Student: The target is a RidA family protein: MPVIDYLKPEKLYRPRGFVHVTVSTGARAIHVGGQISIDVEGEFQHVGDYRGQMNLAMANLFNAVEGAGASLADIARIGIYVVDYGPEADAAVFAGFGDAVAEREFRTPALVLLGVSALGHQHALVEVDGVAYA

The starting design is an 82-residue minibinder: SKVTATVTVSVDKNGKLVADSYDIEDDDGNTPDDYTVTIKSSKNALIVIFSNKKVDITVAVFYDPDDKDFFAYVYRVDKDNN

Structure prediction before any mutation:
Amino acid sequence: MPVIDYLKPEKLYRPRGFVHVTVSTGARAIHVGGQISIDVEGEFQHVGDYRGQMNLAMANLFNAVEGAGASLADIARIGIYVVDYGPEADAAVFAGFGDAVAEREFRTPALVLLGVSALGHQHALVEVDGVAYA
Amino acid sequence: SKVTATVTVSVDKNGKLVADSYDIEDDDGNTPDDYTVTIKSSKNALIVIFSNKKVDITVAVFYDPDDKDFFAYVYRVDKDNN
């Protein structure tokens, strides 16, 4: 079941390029664990490359959602976690996000973006997770 | 040296982002001859990559359908770094 509402409630500031709230009606809650820049063979890709890691991590999230029998329109929430988040990492991460969603039917749902000191893999600079309802 | 990338964007009848024009200029206002341009688009994002032997410059444009507003990030990669 696709997300039915993308909301910018009047009592919250107006966000630019995302929404504060997504509303879903699907009966199955699909929770996707953290995805990093690891390919299907289990090999880490894009060492030192925020953009490449963001792109592959998002592709892995999308594949996980589809593997659960849902579509990208069902994704209601995304978490984005970035090592040493700053202006250069920000630009690279958003370029990688754009790479992943270009040519896809995807609308940015409610999200959180956090800077962290480290992730659970020595090479991981970017990790994403998400929730979908189908 | 500084280069300036300019992209103009609209939304077509199907809601897809379109690069109406795109250009790159050096500090002197000249268009460098050796850039190639790759464009990818959807309803949420337009990616324009200006690429030559020395550099990739990406303009990533995102669209907010509620406010009918665009915002962009620019990301440069120098190819001759170690």
């Amino acid at each position: 079941m696709p997300v039915i509402d993308y909301l910018k409630p009047e009592k919250l500031y107006r966000p630019r390029g995302f929404v504060h709230v997504t509303v879903s009606t699907g009966a199955r809650a699909i929770h996707v664990g953290g995805q990093i820049s690891i390919d299907v063979e289990g090999e880490f890709q894009h060492v030192g490359d925020y953009r490449g890691q963001m792109n592959l991590a998002m592709a892995n999230l999308f594949n996980a959602v589809e593997g659960a029998g849902a579509s990208l329109a069902d994704i209601a929430r995304i978490g984005i976690y970035v090592v040493d988040y700053g202006p250069e990492a920000d630009a690279a991460v958003f370029a990688g996000f754009g790479d992943a969603v270009a040519e896809r039917e995807f609308r940015t749902p409610a999200l959180v973006l956090l800077g962290v000191s480290a992730l659970g893999h020595q090479h991981a600079l970017v990790e994403v997770d998400g929730v979908a309802y189908a | 040296s500084k280069v300036t990338a300019t992209v103009t964007v609209s939304v077509d009848k199907n809601g897809k982002l379109v690069a109406d024009s795109y250009d790159i200029e050096d500090d002197d206002g000249n268009t460098p001859d050796d850039y190639t341009v790759t464009i990818k688009s959807s309803k949420n994002a337009l990616i324009v990559i200006f690429s030559n032997k020395k550099v990739d410059i990406t303009v990533a444009v995102f669209y907010d359908p509620d406010d009918k507003d665009f915002f962009a990030y620019v990301y440069r990669v120098d190819k001759d770094n170690n």

Where do they meet?

Tutor: The binder's sheet covers a target helix bearing Phe94, Phe97 and Gly98. Around it lie the target's basic Lys8, Arg14, Arg16, Arg51 and Arg107, and its loop from Ala102 onward. All structures and effects on binding here are computed, not measured. Each candidate carries replacements in the best binder so far, the template, and is compared with it.

Student: Is Ser42Glu/Pro65Lys/Tyr73Trp/Tyr75Asn predicted to strengthen or weaken binding?

Tutor: To weaken it greatly. In the template, Ser42 hydrogen-bonds to the backbone of target Val101, Tyr73 meets target Phe94, and Tyr75 covers target Arg51 and nearby alanines. The candidate cannot be placed reliably, so its contacts are unknown.

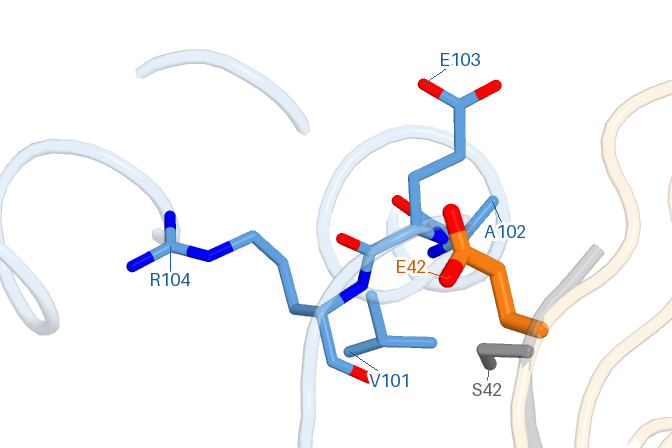
Ser42Glu overlaid on the template's pose, with the old side chain gray, the new one orange and target Val101 to Arg104 blue. In every panel, a dashed line is a polar contact in that particular model; the text counts only contacts that most of the models share.

Student: What verdict would you give Ser42Gln/Ile47His/Asp67Trp/Phe71Tyr?

Tutor: Unfavourable; predicted binding falls sharply. No dependable arrangement emerges. Binder Asp67 gives up the charge that pairs with target Lys8 and Arg14, and histidine may suit target Gly98 less than isoleucine does, but neither effect is isolated.

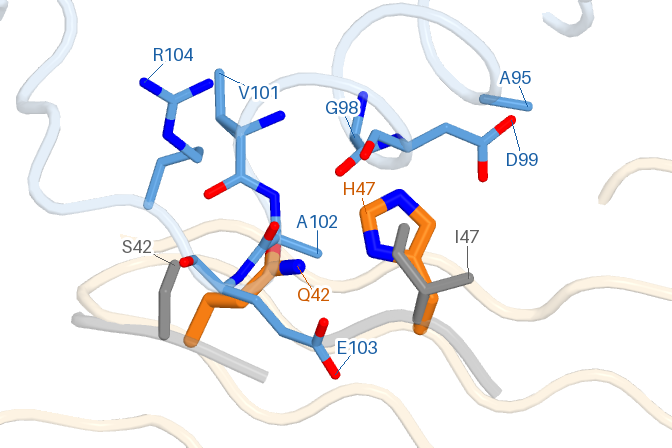
Ser42Gln/Ile47His overlaid on the template's pose, near target Gly98, Val101 and Ala102.

Student: Is Ser41His/Thr58Tyr/Phe62Ser/Asp66Trp worth pursuing?

Tutor: No, it is expected to bind far worse. Its placement is uncertain. Serine probably cannot match binder Phe62 against target Phe94, Phe97 and Gly98, and tryptophan cannot keep binder Asp66's salt bridge to target Arg107.

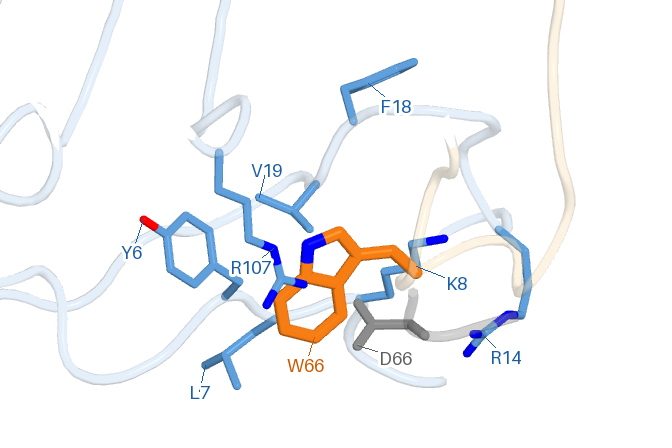
Asp66Trp overlaid on the template's pose, near target Lys8 and Arg107.

Student: I only have budget for improvements. Does Thr58Ser/Asp64Ser/Phe70Asn/Tyr73Met qualify?

Tutor: It doesn't; computed binding drops steeply. In the template, Thr58 hydrogen-bonds to target Arg51 and Asp64 pairs with target Lys8. Losing that acid may matter, but there is no trustworthy complex to inspect.

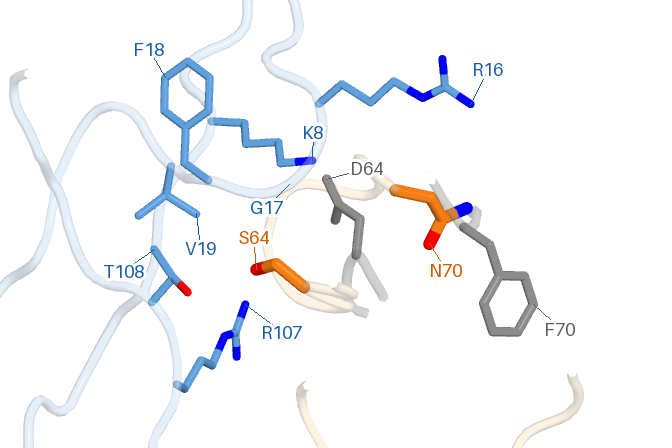
Asp64Ser/Phe70Asn overlaid on the template's pose, near target Lys8, Arg16 and Gly17.

Student: What's the predicted effect of Asn44Tyr?

Tutor: Positive. This binder loop residue trades a hydrogen bond to the backbone of target Phe106 for packing against that residue, and still touches target Arg107. Binder Asp64 gains a salt bridge to that arginine, though binder Ser42 loses its bond to target Val101. The added nonpolar surface probably helps. Tyr44 joins the template.

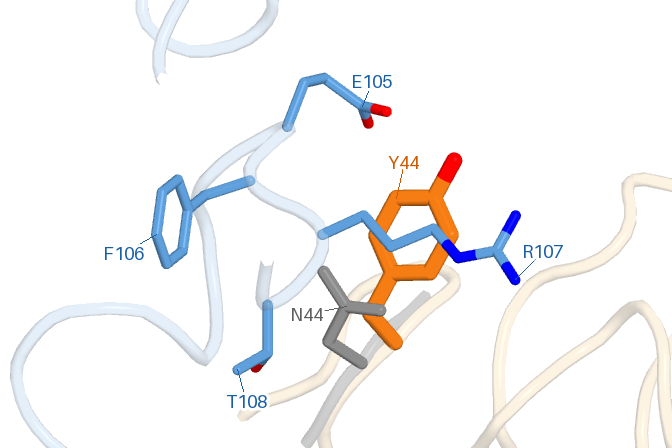
Asn44Tyr beside target Phe106 and Arg107.

Student: With Thr58Asn/Asp69Leu/Phe71Met/Tyr73Arg, is binding tightened or loosened?

Tutor: Much loosened, by the prediction. Binder Arg73 gains a salt bridge to target Asp90, but binder Asp69's bridge to target Lys8 disappears, and binder Phe62 leaves target Gly98. The losses seem to outweigh the gains.

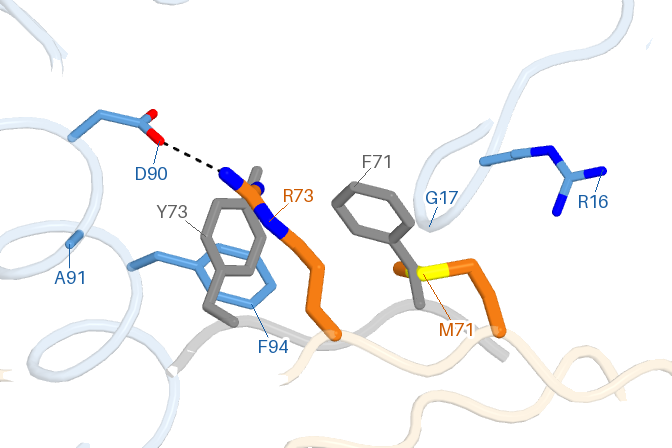
Phe71Met/Tyr73Arg beside target Arg16, Asp90 and Phe94.

Student: Is Ile47Tyr predicted to strengthen or weaken binding?

Tutor: To weaken it. This strand position still touches target Gly98 and Ala102, but binder Ser41 and Ser42 lose their backbone hydrogen bonds to that alanine. The larger ring may wedge the surfaces apart.

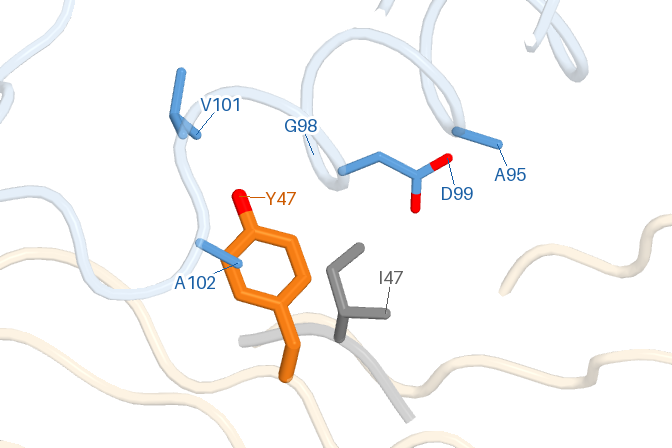
Ile47Tyr beside target Gly98 and Ala102.

Student: What's your verdict on Lys40Val/Ser42Tyr/Asp64Trp/Asp67Trp?

Tutor: Unfavourable; modelled binding is far weaker. No clear docking emerges. The replaced aspartates pair with target Lys8, Arg14 and Arg107, so bulky neutral rings plausibly suit this basic patch poorly, though the other replacements may contribute.

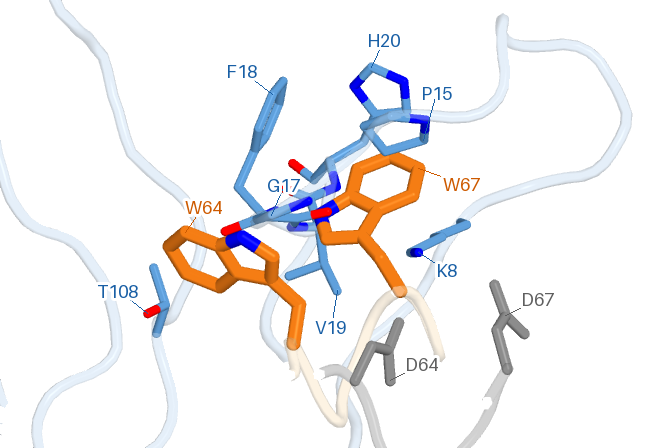
Asp64Trp/Asp67Trp overlaid on the template's pose, near target Lys8, Gly17 and Phe18.

Student: Is Tyr44Leu worth pursuing?

Tutor: Not for binding, which is predicted to stay about level. Leucine keeps contact with target Phe106 and exchanges target Arg107 for Phe97 and Val101. Hydrophobic packing seems sufficient here, with or without a ring. The template keeps Tyr44.

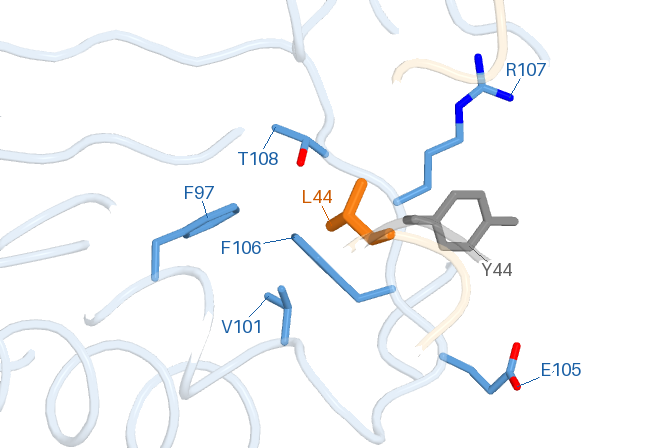
Tyr44Leu beside target Phe97, Val101 and Phe106.

Student: Does Ile57Val qualify for my budget?

Tutor: It qualifies; predicted binding goes up. Neither side chain at this strand position steadily touches the target. Binder Ser42 gains a hydrogen bond to the backbone of target Arg104, and binder Tyr73 reaches target Asp90, but the contacts don't reveal why. Val57 is carried forward.

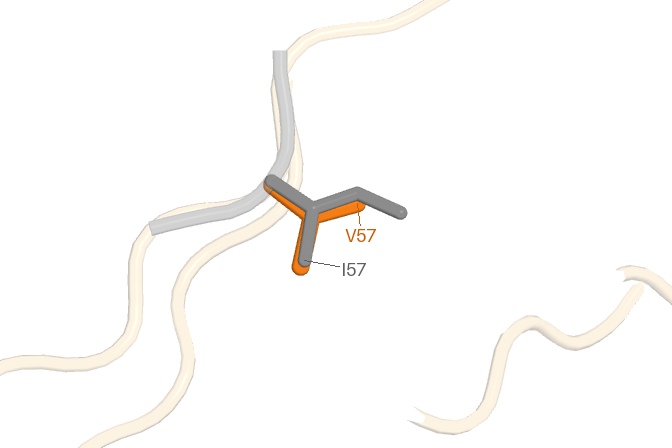
Ile57Val, with no target residue close enough to draw.

Student: What's the computed effect of Ile47Val?

Tutor: Neutral. Valine rests against target Gly98 and Ala102 as isoleucine does, suggesting that either compact branched side chain fits. Ile47 stays.

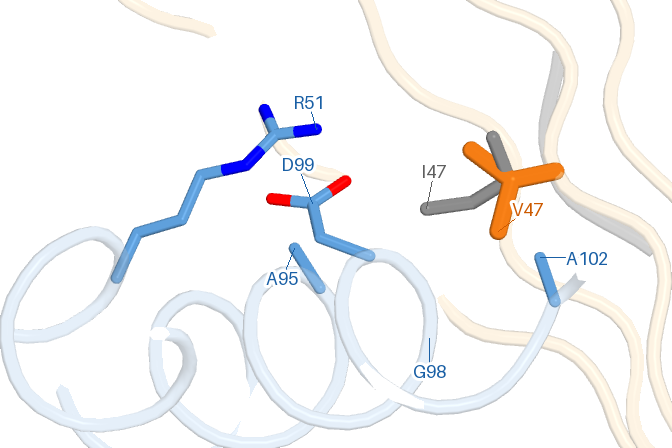
Ile47Val beside target Gly98 and Ala102.

Student: Does Asp66Asn tighten or loosen binding?

Tutor: Seemingly neither, as modelled. This loop residue's salt bridge to target Arg107 becomes a hydrogen bond, and another forms to the backbone of target Tyr6, perhaps compensating for the charge. Asp66 stays.

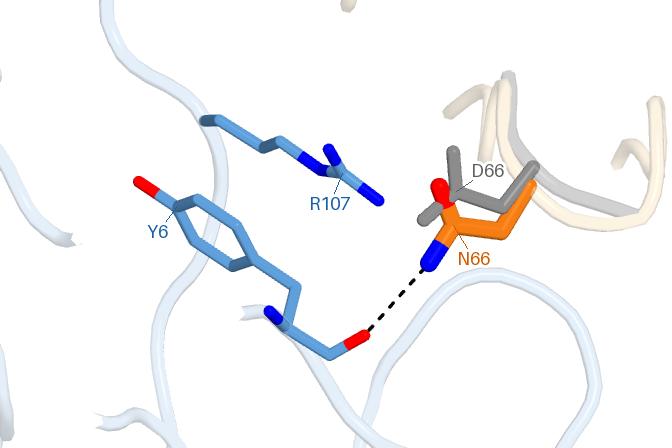
Asp66Asn beside target Tyr6 and Arg107.

Student: Is Lys40Thr/Phe62Pro/Phe70Trp/Val74Phe predicted to strengthen or weaken binding?

Tutor: To weaken it severely. No reliable complex is obtained. Proline removes the ring facing target Phe94 and Phe97, and lacks the backbone hydrogen used in strand pairing. That makes it a suspect, though it doesn't come alone.

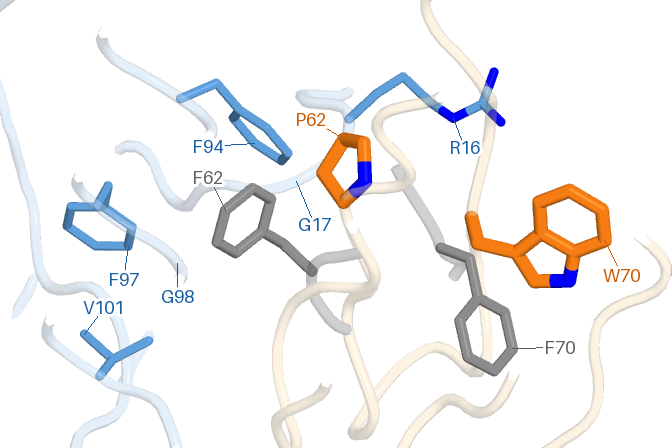
Phe62Pro/Phe70Trp overlaid on the template's pose, near target Arg16, Phe94 and Phe97.

Student: What verdict would you give Ser42Gly/Lys53Asp/Tyr73Met/Tyr75Glu?

Tutor: Favourable; predicted binding rises. On the binder's last strand, Glu75 forms a salt bridge with target Arg51 while still covering target Ala91, Ala92 and Ala95, and Met73 stays against target Phe94. Binder Gly42 keeps the backbone bond to target Ala102, and binder Asp53 makes no lasting contact. The new charge pair is a plausible cause, but is not isolated. All four enter the template.

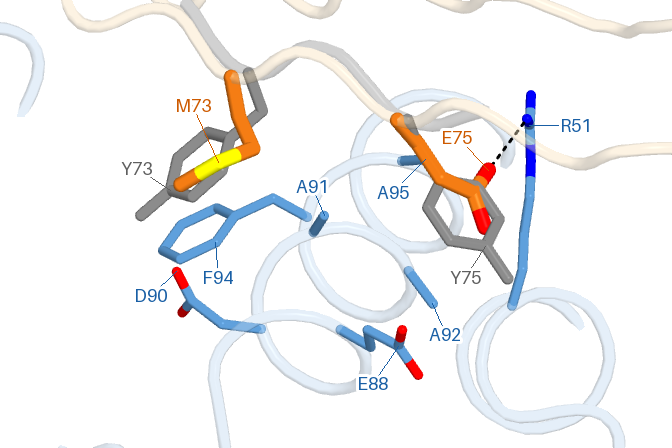
Tyr73Met/Tyr75Glu beside target Arg51, Ala91 and Phe94.

Student: Is Lys40Asn worth pursuing?

Tutor: No, it is predicted to bind far worse. The lysine extends from its strand to lie against target Glu103, whereas asparagine hydrogen-bonds to target Gly98 and Asp99. The binder shifts, and its Gly42 loses the bond to target Ala102. The new hydrogen bonds apparently come at the cost of overall fit.

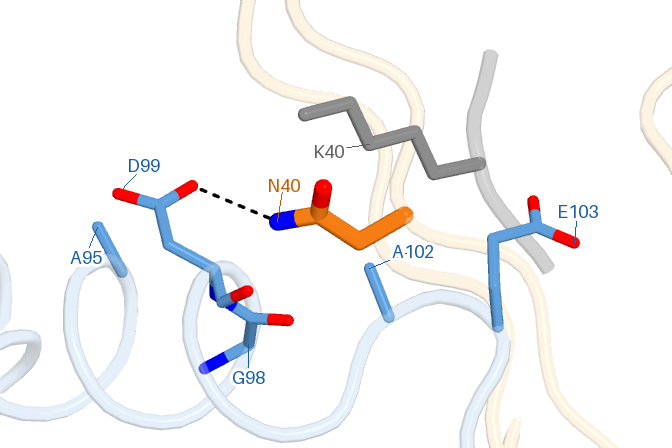
Lys40Asn beside target Gly98, Asp99 and Glu103.

Student: Does Asp64Tyr earn a place in my budget?

Tutor: It doesn't; computed binding goes down. The ring touches target Gly17, Phe18, Val19 and Thr108, but the salt bridges to target Lys8 and Arg107 are gone. Charge appears to be worth more than extra packing at this strand position.

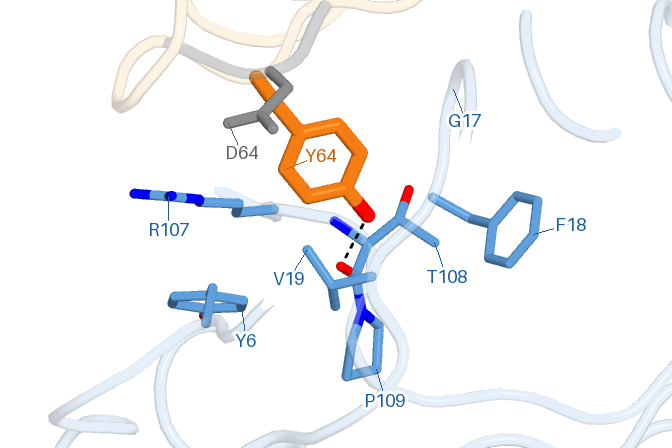
Asp64Tyr beside target Gly17, Phe18, Val19 and Arg107.

Student: Which design ranks best overall?

Tutor: The one carrying Ser42Gly/Asn44Tyr/Lys53Asp/Ile57Val/Tyr73Met/Tyr75Glu, predicted to bind far better than the start, with a confidently modelled interface: SKVTATVTVSVDKNGKLVADSYDIEDDDGNTPDDYTVTIKSGKYALIVIFSNDKVDVTVAVFYDPDDKDFFAMVERVDKDNN

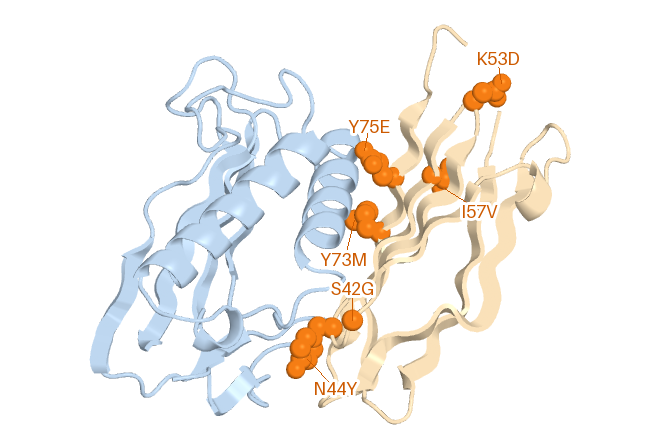
The final complex, with the target pale blue, the binder pale orange and side chains that differ from the start as orange spheres.

Student: What does this target want from a binder?

Tutor: The predictions favour a hydrophobic centre edged with acids. Binder Phe62, Phe71 and Met73 gather around target Phe94. Isoleucine or valine at binder position 47 fits over target Gly98, and tyrosine or leucine at 44 suits target Phe106.

At the edges, binder Asp64, Asp67 and Asp69 engage the target's Lys8, Arg14 and Arg107 between them, while binder position 66 accepts aspartate or asparagine. Binder Thr58 and Glu75 hold target Arg51, and binder Lys40 and Gly42 meet the target loop at Glu103 and Ala102.

The predictions argue against a bulky ring at binder position 47, trading Asp64's charge for packing, and shortening Lys40 to asparagine. They also suggest keeping Phe62, although its replacements appear only alongside others.